# Designing a minibinder for a bacterial DUF507 protein

This site poses a problem of mixed chemistry. The target, a bacterial DUF507 domain-containing protein, presents helices whose aliphatic and aromatic side chains lie alongside arginines and an acidic loop. A binder has to cover the nonpolar surface while accommodating the charges around it.

Target sequence: MSISEDRISHLAHRIYDRLWKDDLADFADERQALHCLKEGIASFFAVAGEVDAAVRRKLASYSQAKVPGSRDYEILYQKFYQEEMAKRKW

The starting design is a 94-residue minibinder with three helices: SEEKRKKYRRIIRENSEEIEEIEEKLEKIEEEEEEEEEEEEELEELLEKLLIIYLENGIIGYRLGGGPDAIRLKKTLEEIKKILKRLIEKLFKQ

A model of the two together, with the target as the first chain:
Amino acid sequence: MSISEDRISHLAHRIYDRLWKDDLADFADERQALHCLKEGIASFFAVAGEVDAAVRRKLASYSQAKVPGSRDYEILYQKFYQEEMAKRKW
Amino acid sequence: SEEKRKKYRRIIRENSEEIEEIEEKLEKIEEEEEEEEEEEEELEELLEKLLIIYLENGIIGYRLGGGPDAIRLKKTLEEIKKILKRLIEKLFKQ
């Protein structure tokens, strides 16, 4: 999964609008606030992508018995996914 | 002020209700086998809603600083993080 720049921008505006509606948006510069939101969202999904790639790389180094889509693969994927998330403190 | 605290408590309550709805929808998605495209769209919408709630609750928690409301909110933020990780894991498996 990859998230497009348009989708990141849409989410940033939805977040900003929600904060404004709830009187939590007391930012001095709207453009800077939206920029920070976009960067934060992009960074969040970049970390998720890095974790997925690292897990898939580790699984690919195993024997042929581990086929993507199999039950054994899914069990190991979930285990390694949690370990990578913990290492990154994410 | 007391008026701000009442507003924050209302927002937290409304967000908690939405989190429950998200969890129910996620359980239904996990129980039912739907078309891959349709499932992906539903998961993405839940992820977006939950990210908005996570950030909003985080800002409220920061503004509260401490006290019983802030402590309860920290617990809710950890629950939200667990659900976010489940959603992301499912989306990347697609």

Every structure and binding outcome here comes from computational prediction, not measurement. All mutations are in the binder, and each mutant is built on and compared with the best design so far.

## 1. Position 44

Glutamate 44 to methionine is computed to be favorable and is kept. On the binder's second helix, Glu44 forms a salt bridge with target Arg7. Methionine still packs against that arginine and also reaches target Met1, while binder Glu41 takes over the salt bridge. The gain plausibly comes from adding nonpolar contact without leaving the charge unpaired.

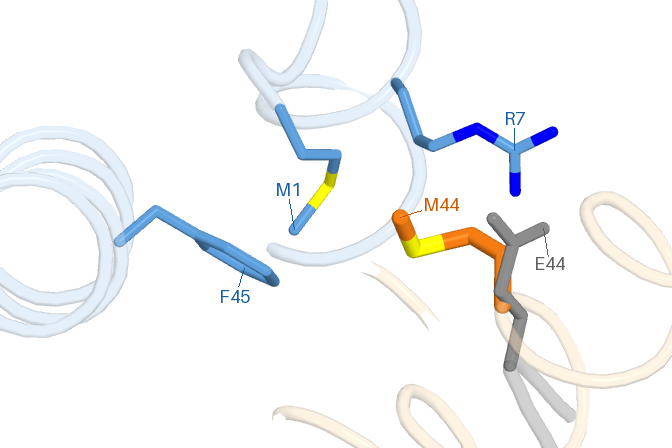
Glutamate 44 to methionine beside target Met1, Arg7 and Phe45, with the old side chain gray, the new one orange and target residues blue. Dashes in these pictures mark polar contacts in a single prediction; the text follows the consensus of the predictions, so the two can differ.

## 2. Positions 41, 55 and 63

Glutamate 41 to glutamine, leucine 55 to tryptophan and arginine 63 to isoleucine together score far below the best design so far. Trp55 extends from target Ile15 to Leu37 and Gly40. However, Gln41 gives up the salt bridge to target Arg7, and Ile63 loses the hydrogen bond to the backbone of target Leu24. These polar losses may outweigh the added packing, though no mutation is isolated.

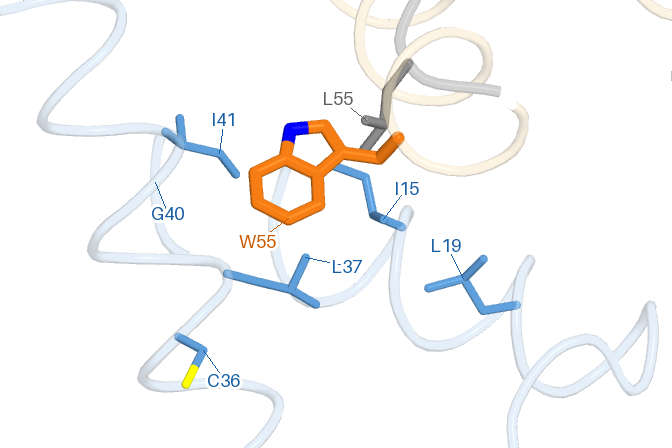
Leucine 55 to tryptophan near target Ile15, Leu37, Gly40 and Ile41.

## 3. Position 56

With glutamate 56 to asparagine, the modelled interaction gets weaker. Glu56, on the second helix, pairs with target Arg18 but sits near the like charge of target Asp22. Asparagine replaces that repulsion with a hydrogen bond and forfeits the salt bridge, which appears to be worth more.

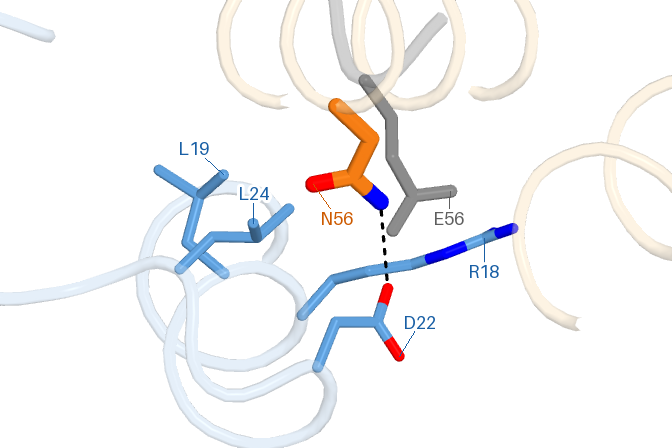
Glutamate 56 to asparagine among target Arg18, Leu19, Asp22 and Leu24.

## 4. Position 54

Tyrosine 54 to arginine is strongly disfavored by the calculation. Tyr54 has no persistent contact with the target, yet the mutant cannot be placed reliably in a complex. Interface contacts do not explain this; the ring may support the binder's own fold.

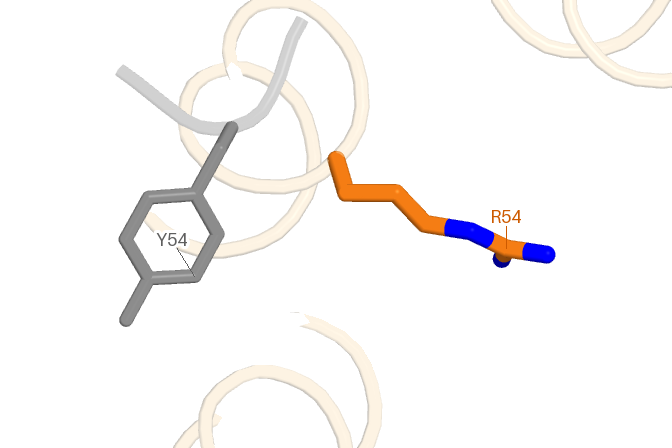
Tyrosine 54 to arginine, overlaid on the earlier design's pose, with no target residue near enough to draw.

## 5. Position 53

Isoleucine 53 to glutamine scores far below the best design so far. Ile53 only grazes target Arg18, and the mutant's binding arrangement is uncertain. So marginal a contact hardly accounts for the result. Perhaps a polar amide disturbs packing between the binder's helices.

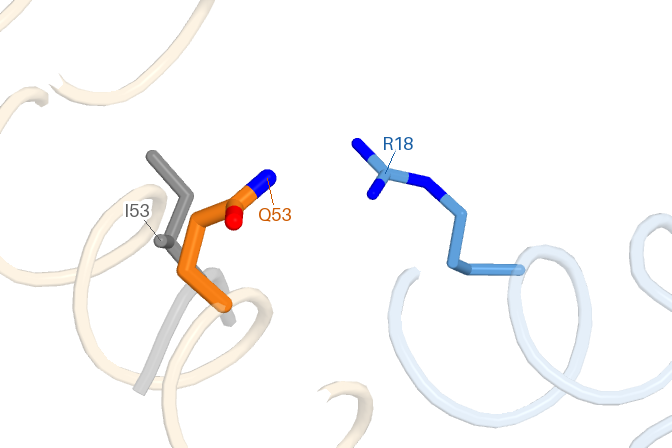
Isoleucine 53 to glutamine beside target Arg18.

## 6. Positions 81, 91 and 92

Lysine 81 to glutamine, leucine 91 to methionine and phenylalanine 92 to tryptophan are computed to be unfavorable as a set. All lie on the third helix. Gln81 loses touch with target Trp90, while Met91 stays against target Met1. Trp92 covers the same target residues as phenylalanine (Met1, Ala48, Gly49 and Asp52) but lacks its backbone hydrogen bond to target Arg56. Either loss could contribute.

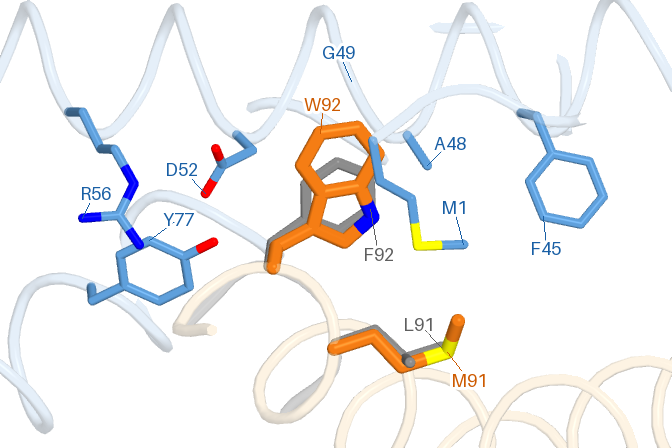
Phenylalanine 92 to tryptophan and leucine 91 to methionine near target Met1, Ala48, Gly49, Asp52 and Arg56.

## 7. Position 84

Leucine 84 to methionine is favored by the calculation and carried forward. Neither side chain steadily contacts the target from this third-helix position. Elsewhere, binder Lys85 regains packing with target Met85, and binder Tyr8 leaves target Leu24. The benefit may be indirect, and the contacts do not establish its cause.

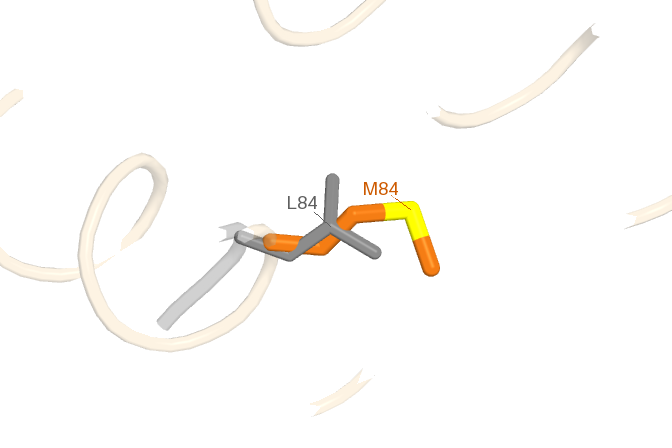
Leucine 84 to methionine, with no target residue near enough to draw.

## 8. Positions 85, 89 and 93

Lysine 85 to glutamate, glutamate 89 to glycine and lysine 93 to leucine make the modelled interaction much stronger, and all are kept. Glu85 remains against target Met85 and adds a hydrogen bond to target Trp90. Gly89 largely withdraws from target Tyr77 and Gln78. Leu93 gives up a salt bridge with target Glu74 but packs against it and target Tyr73 and Tyr77.

Binder Lys81 and Met84 also settle against target Trp90. The third helix seems to fit this aromatic region better, although the credit cannot be divided among the mutations.

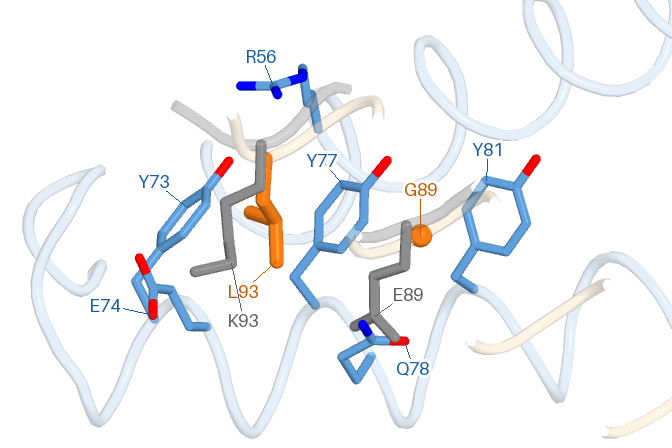
Lysine 93 to leucine and glutamate 89 to glycine beside target Tyr73, Glu74, Tyr77, Gln78 and Tyr81.

## 9. Positions 7 and 84

Lysine 7 to asparagine with methionine 84 to phenylalanine is computed to be highly unfavorable. On the first helix, Asn7 trades a salt bridge with target Asp23 for a hydrogen bond to the backbone of target Asp22. Phe84 adds target Phe44 to its Trp90 contact, but binder Leu51 loses Phe44 and binder Glu85 loses its hydrogen bond. Crowding by the ring, the missing charge or both could be responsible.

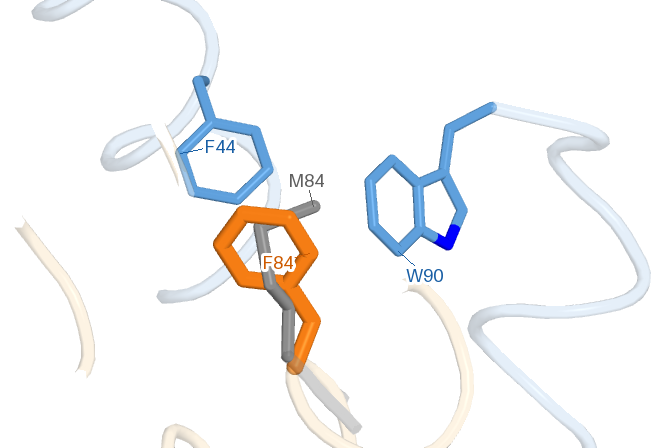
Methionine 84 to phenylalanine beside target Phe44 and Trp90.

## 10. Position 54

Tyrosine 54 to arginine, in this newer background, again scores far below the best design so far. The tyrosine now brushes target Trp90, and the mutant once more has no dependable bound arrangement. Because the same thing happens without that contact, a structural role for the ring seems the likelier explanation.

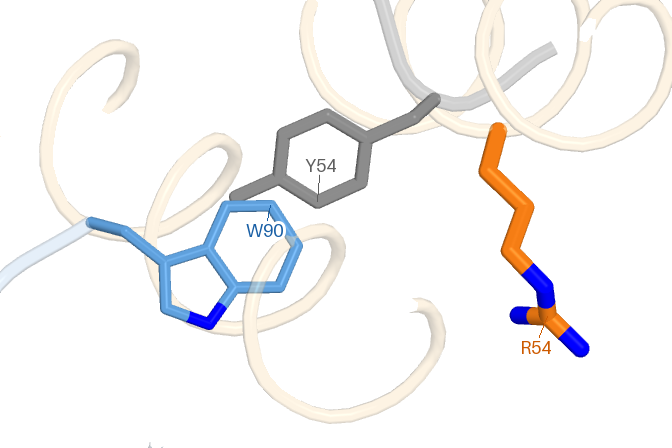
Tyrosine 54 to arginine, overlaid on the earlier design's pose, near target Trp90.

## 11. Position 51

Leucine 51 to methionine leaves the modelled interaction essentially unchanged and is not kept. From the second helix, leucine touches target Phe44 and Phe45, and methionine also reaches target Leu11 and Ile41. Touching more residues is evidently not enough, possibly because a flexible chain pays a price for being held still.

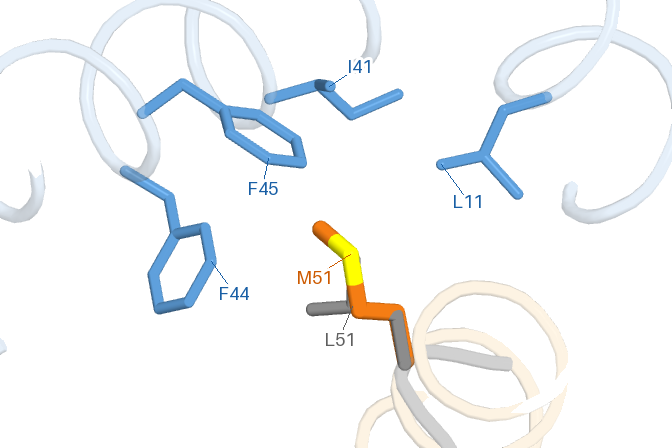
Leucine 51 to methionine among target Leu11, Ile41, Phe44 and Phe45.

## 12. Position 48

The calculation heavily disfavors glutamate 48 to proline. Glu48 forms salt bridges with target Arg7 and Arg14 and lies against target Leu11. The mutant yields no trustworthy complex. Proline removes both the charge and a backbone hydrogen-bond donor within the second helix, and either could be damaging.

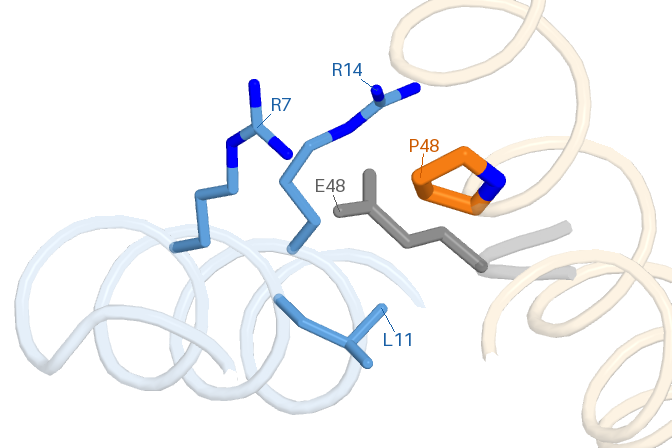
Glutamate 48 to proline beside target Arg7, Leu11 and Arg14.

## 13. Position 81

Lysine 81 to phenylalanine scores below the best design so far. Lysine packs against target Trp90 and donates a hydrogen bond to its backbone. Phenylalanine cannot make that bond and lies against target Met85 and Lys89 instead. Binder Met84 also loses Trp90, and binder Glu85 its hydrogen bond there. As with Gln81, a looser hold on this tryptophan may be the cost.

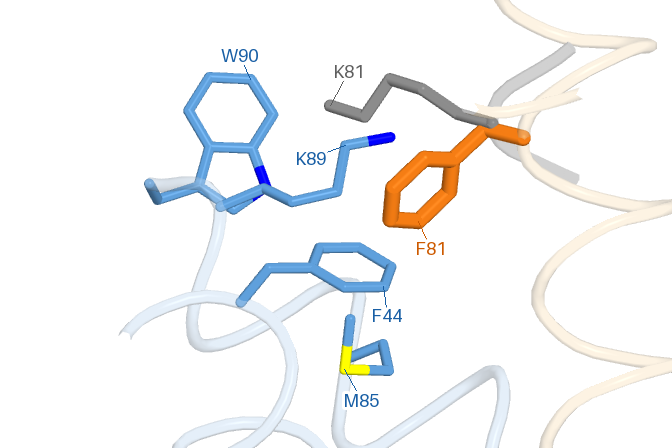
Lysine 81 to phenylalanine near target Phe44, Met85, Lys89 and Trp90.

## 14. Positions 15, 56 and 93

Asparagine 15 to tyrosine, glutamate 56 to glutamine and leucine 93 to asparagine greatly weaken the modelled interaction. Target Arg18 loses both its hydrogen bond from position 15 and its salt bridge from position 56, where glutamine bonds to target Asp22 instead. Asn93 retains only target Tyr77. The result fits the apparent importance of Arg18, but lost packing at position 93 may matter too.

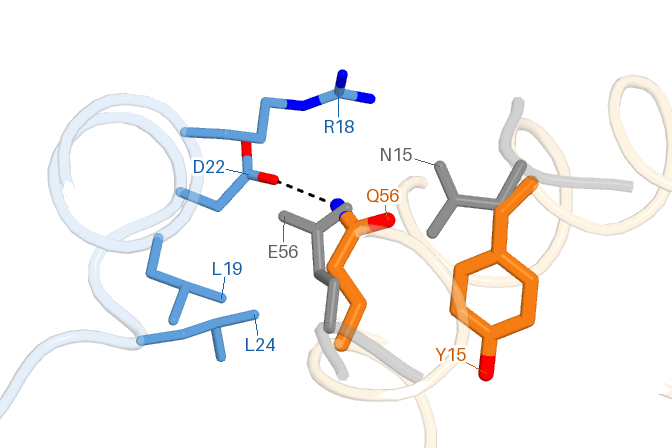
Glutamate 56 to glutamine and asparagine 15 to tyrosine near target Arg18, Leu19, Asp22 and Leu24.

## 15. Positions 51 and 88

Leucine 51 to phenylalanine with isoleucine 88 to alanine scores above the best design so far and replaces it. Phe51 spans target Leu11, Ile41, Phe44 and Phe45, while the smaller Ala88 still touches target Phe44 and Tyr81. Met51 reaches the same residues without benefit, so the gain may reflect the rigid ring, room freed by alanine, or the two together.

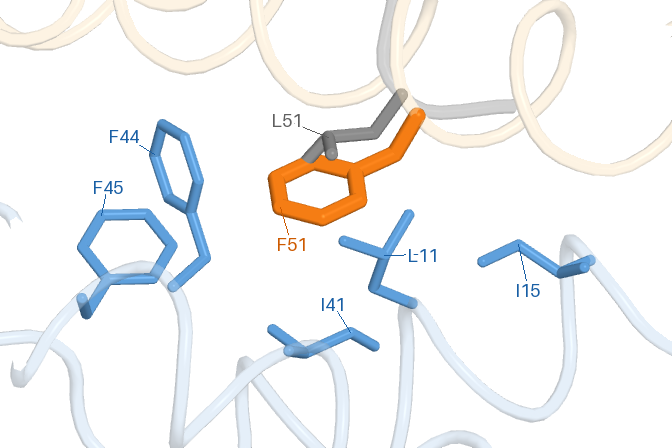
Leucine 51 to phenylalanine among target Leu11, Ile15, Ile41, Phe44 and Phe45.

## 16. Positions 44 and 56

Methionine 44 to leucine with glutamate 56 to arginine is computed to be unfavorable. Leu44 preserves contact with target Met1, Arg7 and Phe45. Arg56 in the binder puts a positive charge beside target Arg18, replacing the salt bridge, and binder Lys7, Ile11 and Asn15 lose contacts nearby. Charge reversal is the likelier cause, though it is not tested alone.

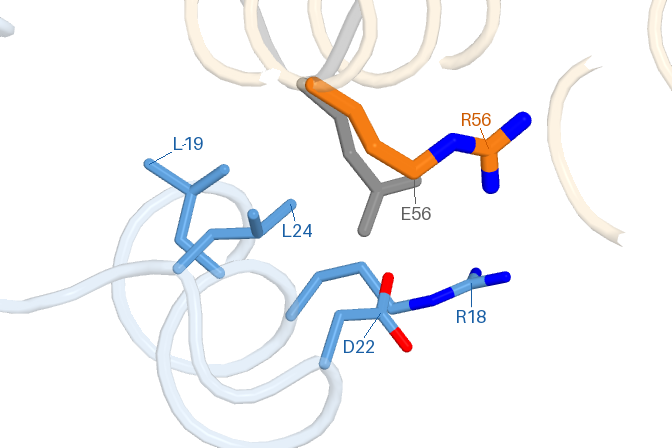
Glutamate 56 to arginine among target Arg18, Leu19, Asp22 and Leu24.

## 17. Position 85

Glutamate 85 to methionine scores about level with the best design so far and is not adopted. Methionine keeps the packing against target Met85 and Trp90 and adds target Ala86, but loses the hydrogen bond to Trp90. Nonpolar contact may roughly compensate for the polar one.

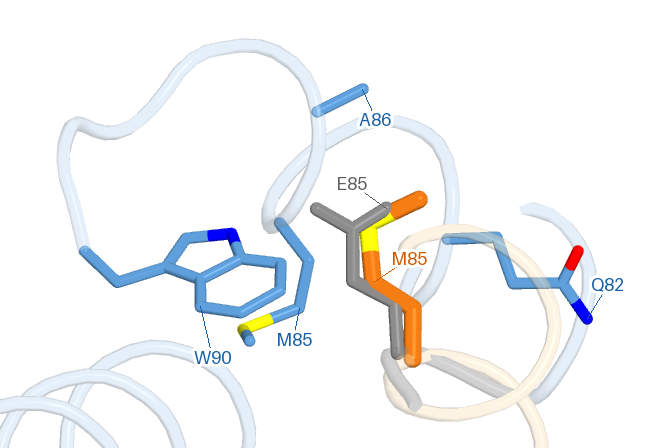
Glutamate 85 to methionine near target Gln82, Met85, Ala86 and Trp90.

## The resulting design

The best design overall is mutant 15, which carries Met44, Phe51, Met84, Glu85, Ala88, Gly89 and Leu93. It scores far above the starting design, and its interface is predicted with confidence.

Final sequence: SEEKRKKYRRIIRENSEEIEEIEEKLEKIEEEEEEEEEEEEELMELLEKLFIIYLENGIIGYRLGGGPDAIRLKKTLEEIKKIMERLAGKLFLQ

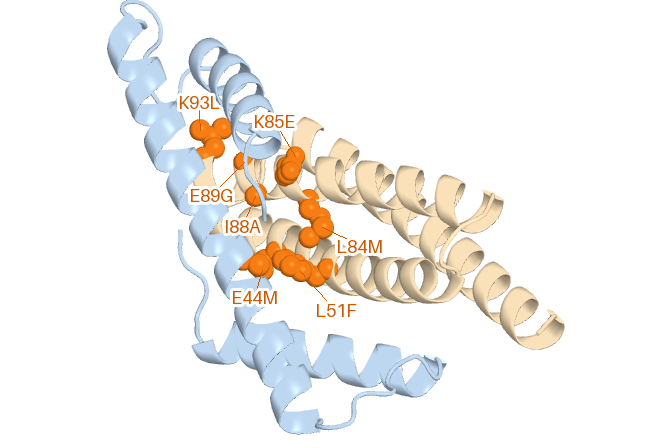
The final complex, with the target pale blue, the binder pale orange and side chains that differ from the start as orange spheres.

## What this target asks of a binder

The predictions favor a nonpolar center with well-paired charges around it. On the binder's second helix, Met44 covers target Met1 and Phe45, while Phe51, introduced together with a small residue at 88, meets target Phe44 and Phe45. Aliphatic residues at 52, 55, 59 and 60 continue the packing toward target Leu24. Acids at 41, 48 and 56 pair with target Arg7, Arg14 and Arg18, and binder Lys7 and Arg63 engage the acidic loop.

On the third helix, the calculations favor Lys81 and Met84 against target Trp90, with either glutamate or methionine at 85. The best design also places Phe92 by target Ala48 and Gly49, and Leu93, introduced alongside Gly89, against target Tyr73 and Tyr77.

The predictions argue against removing the acid at 56, placing proline at 48, or introducing glutamine at 53 or arginine at 54, even though those last positions make little target contact. Extra bulk or a wider reach is not by itself expected to strengthen binding, especially when a salt bridge or hydrogen bond is lost along the way.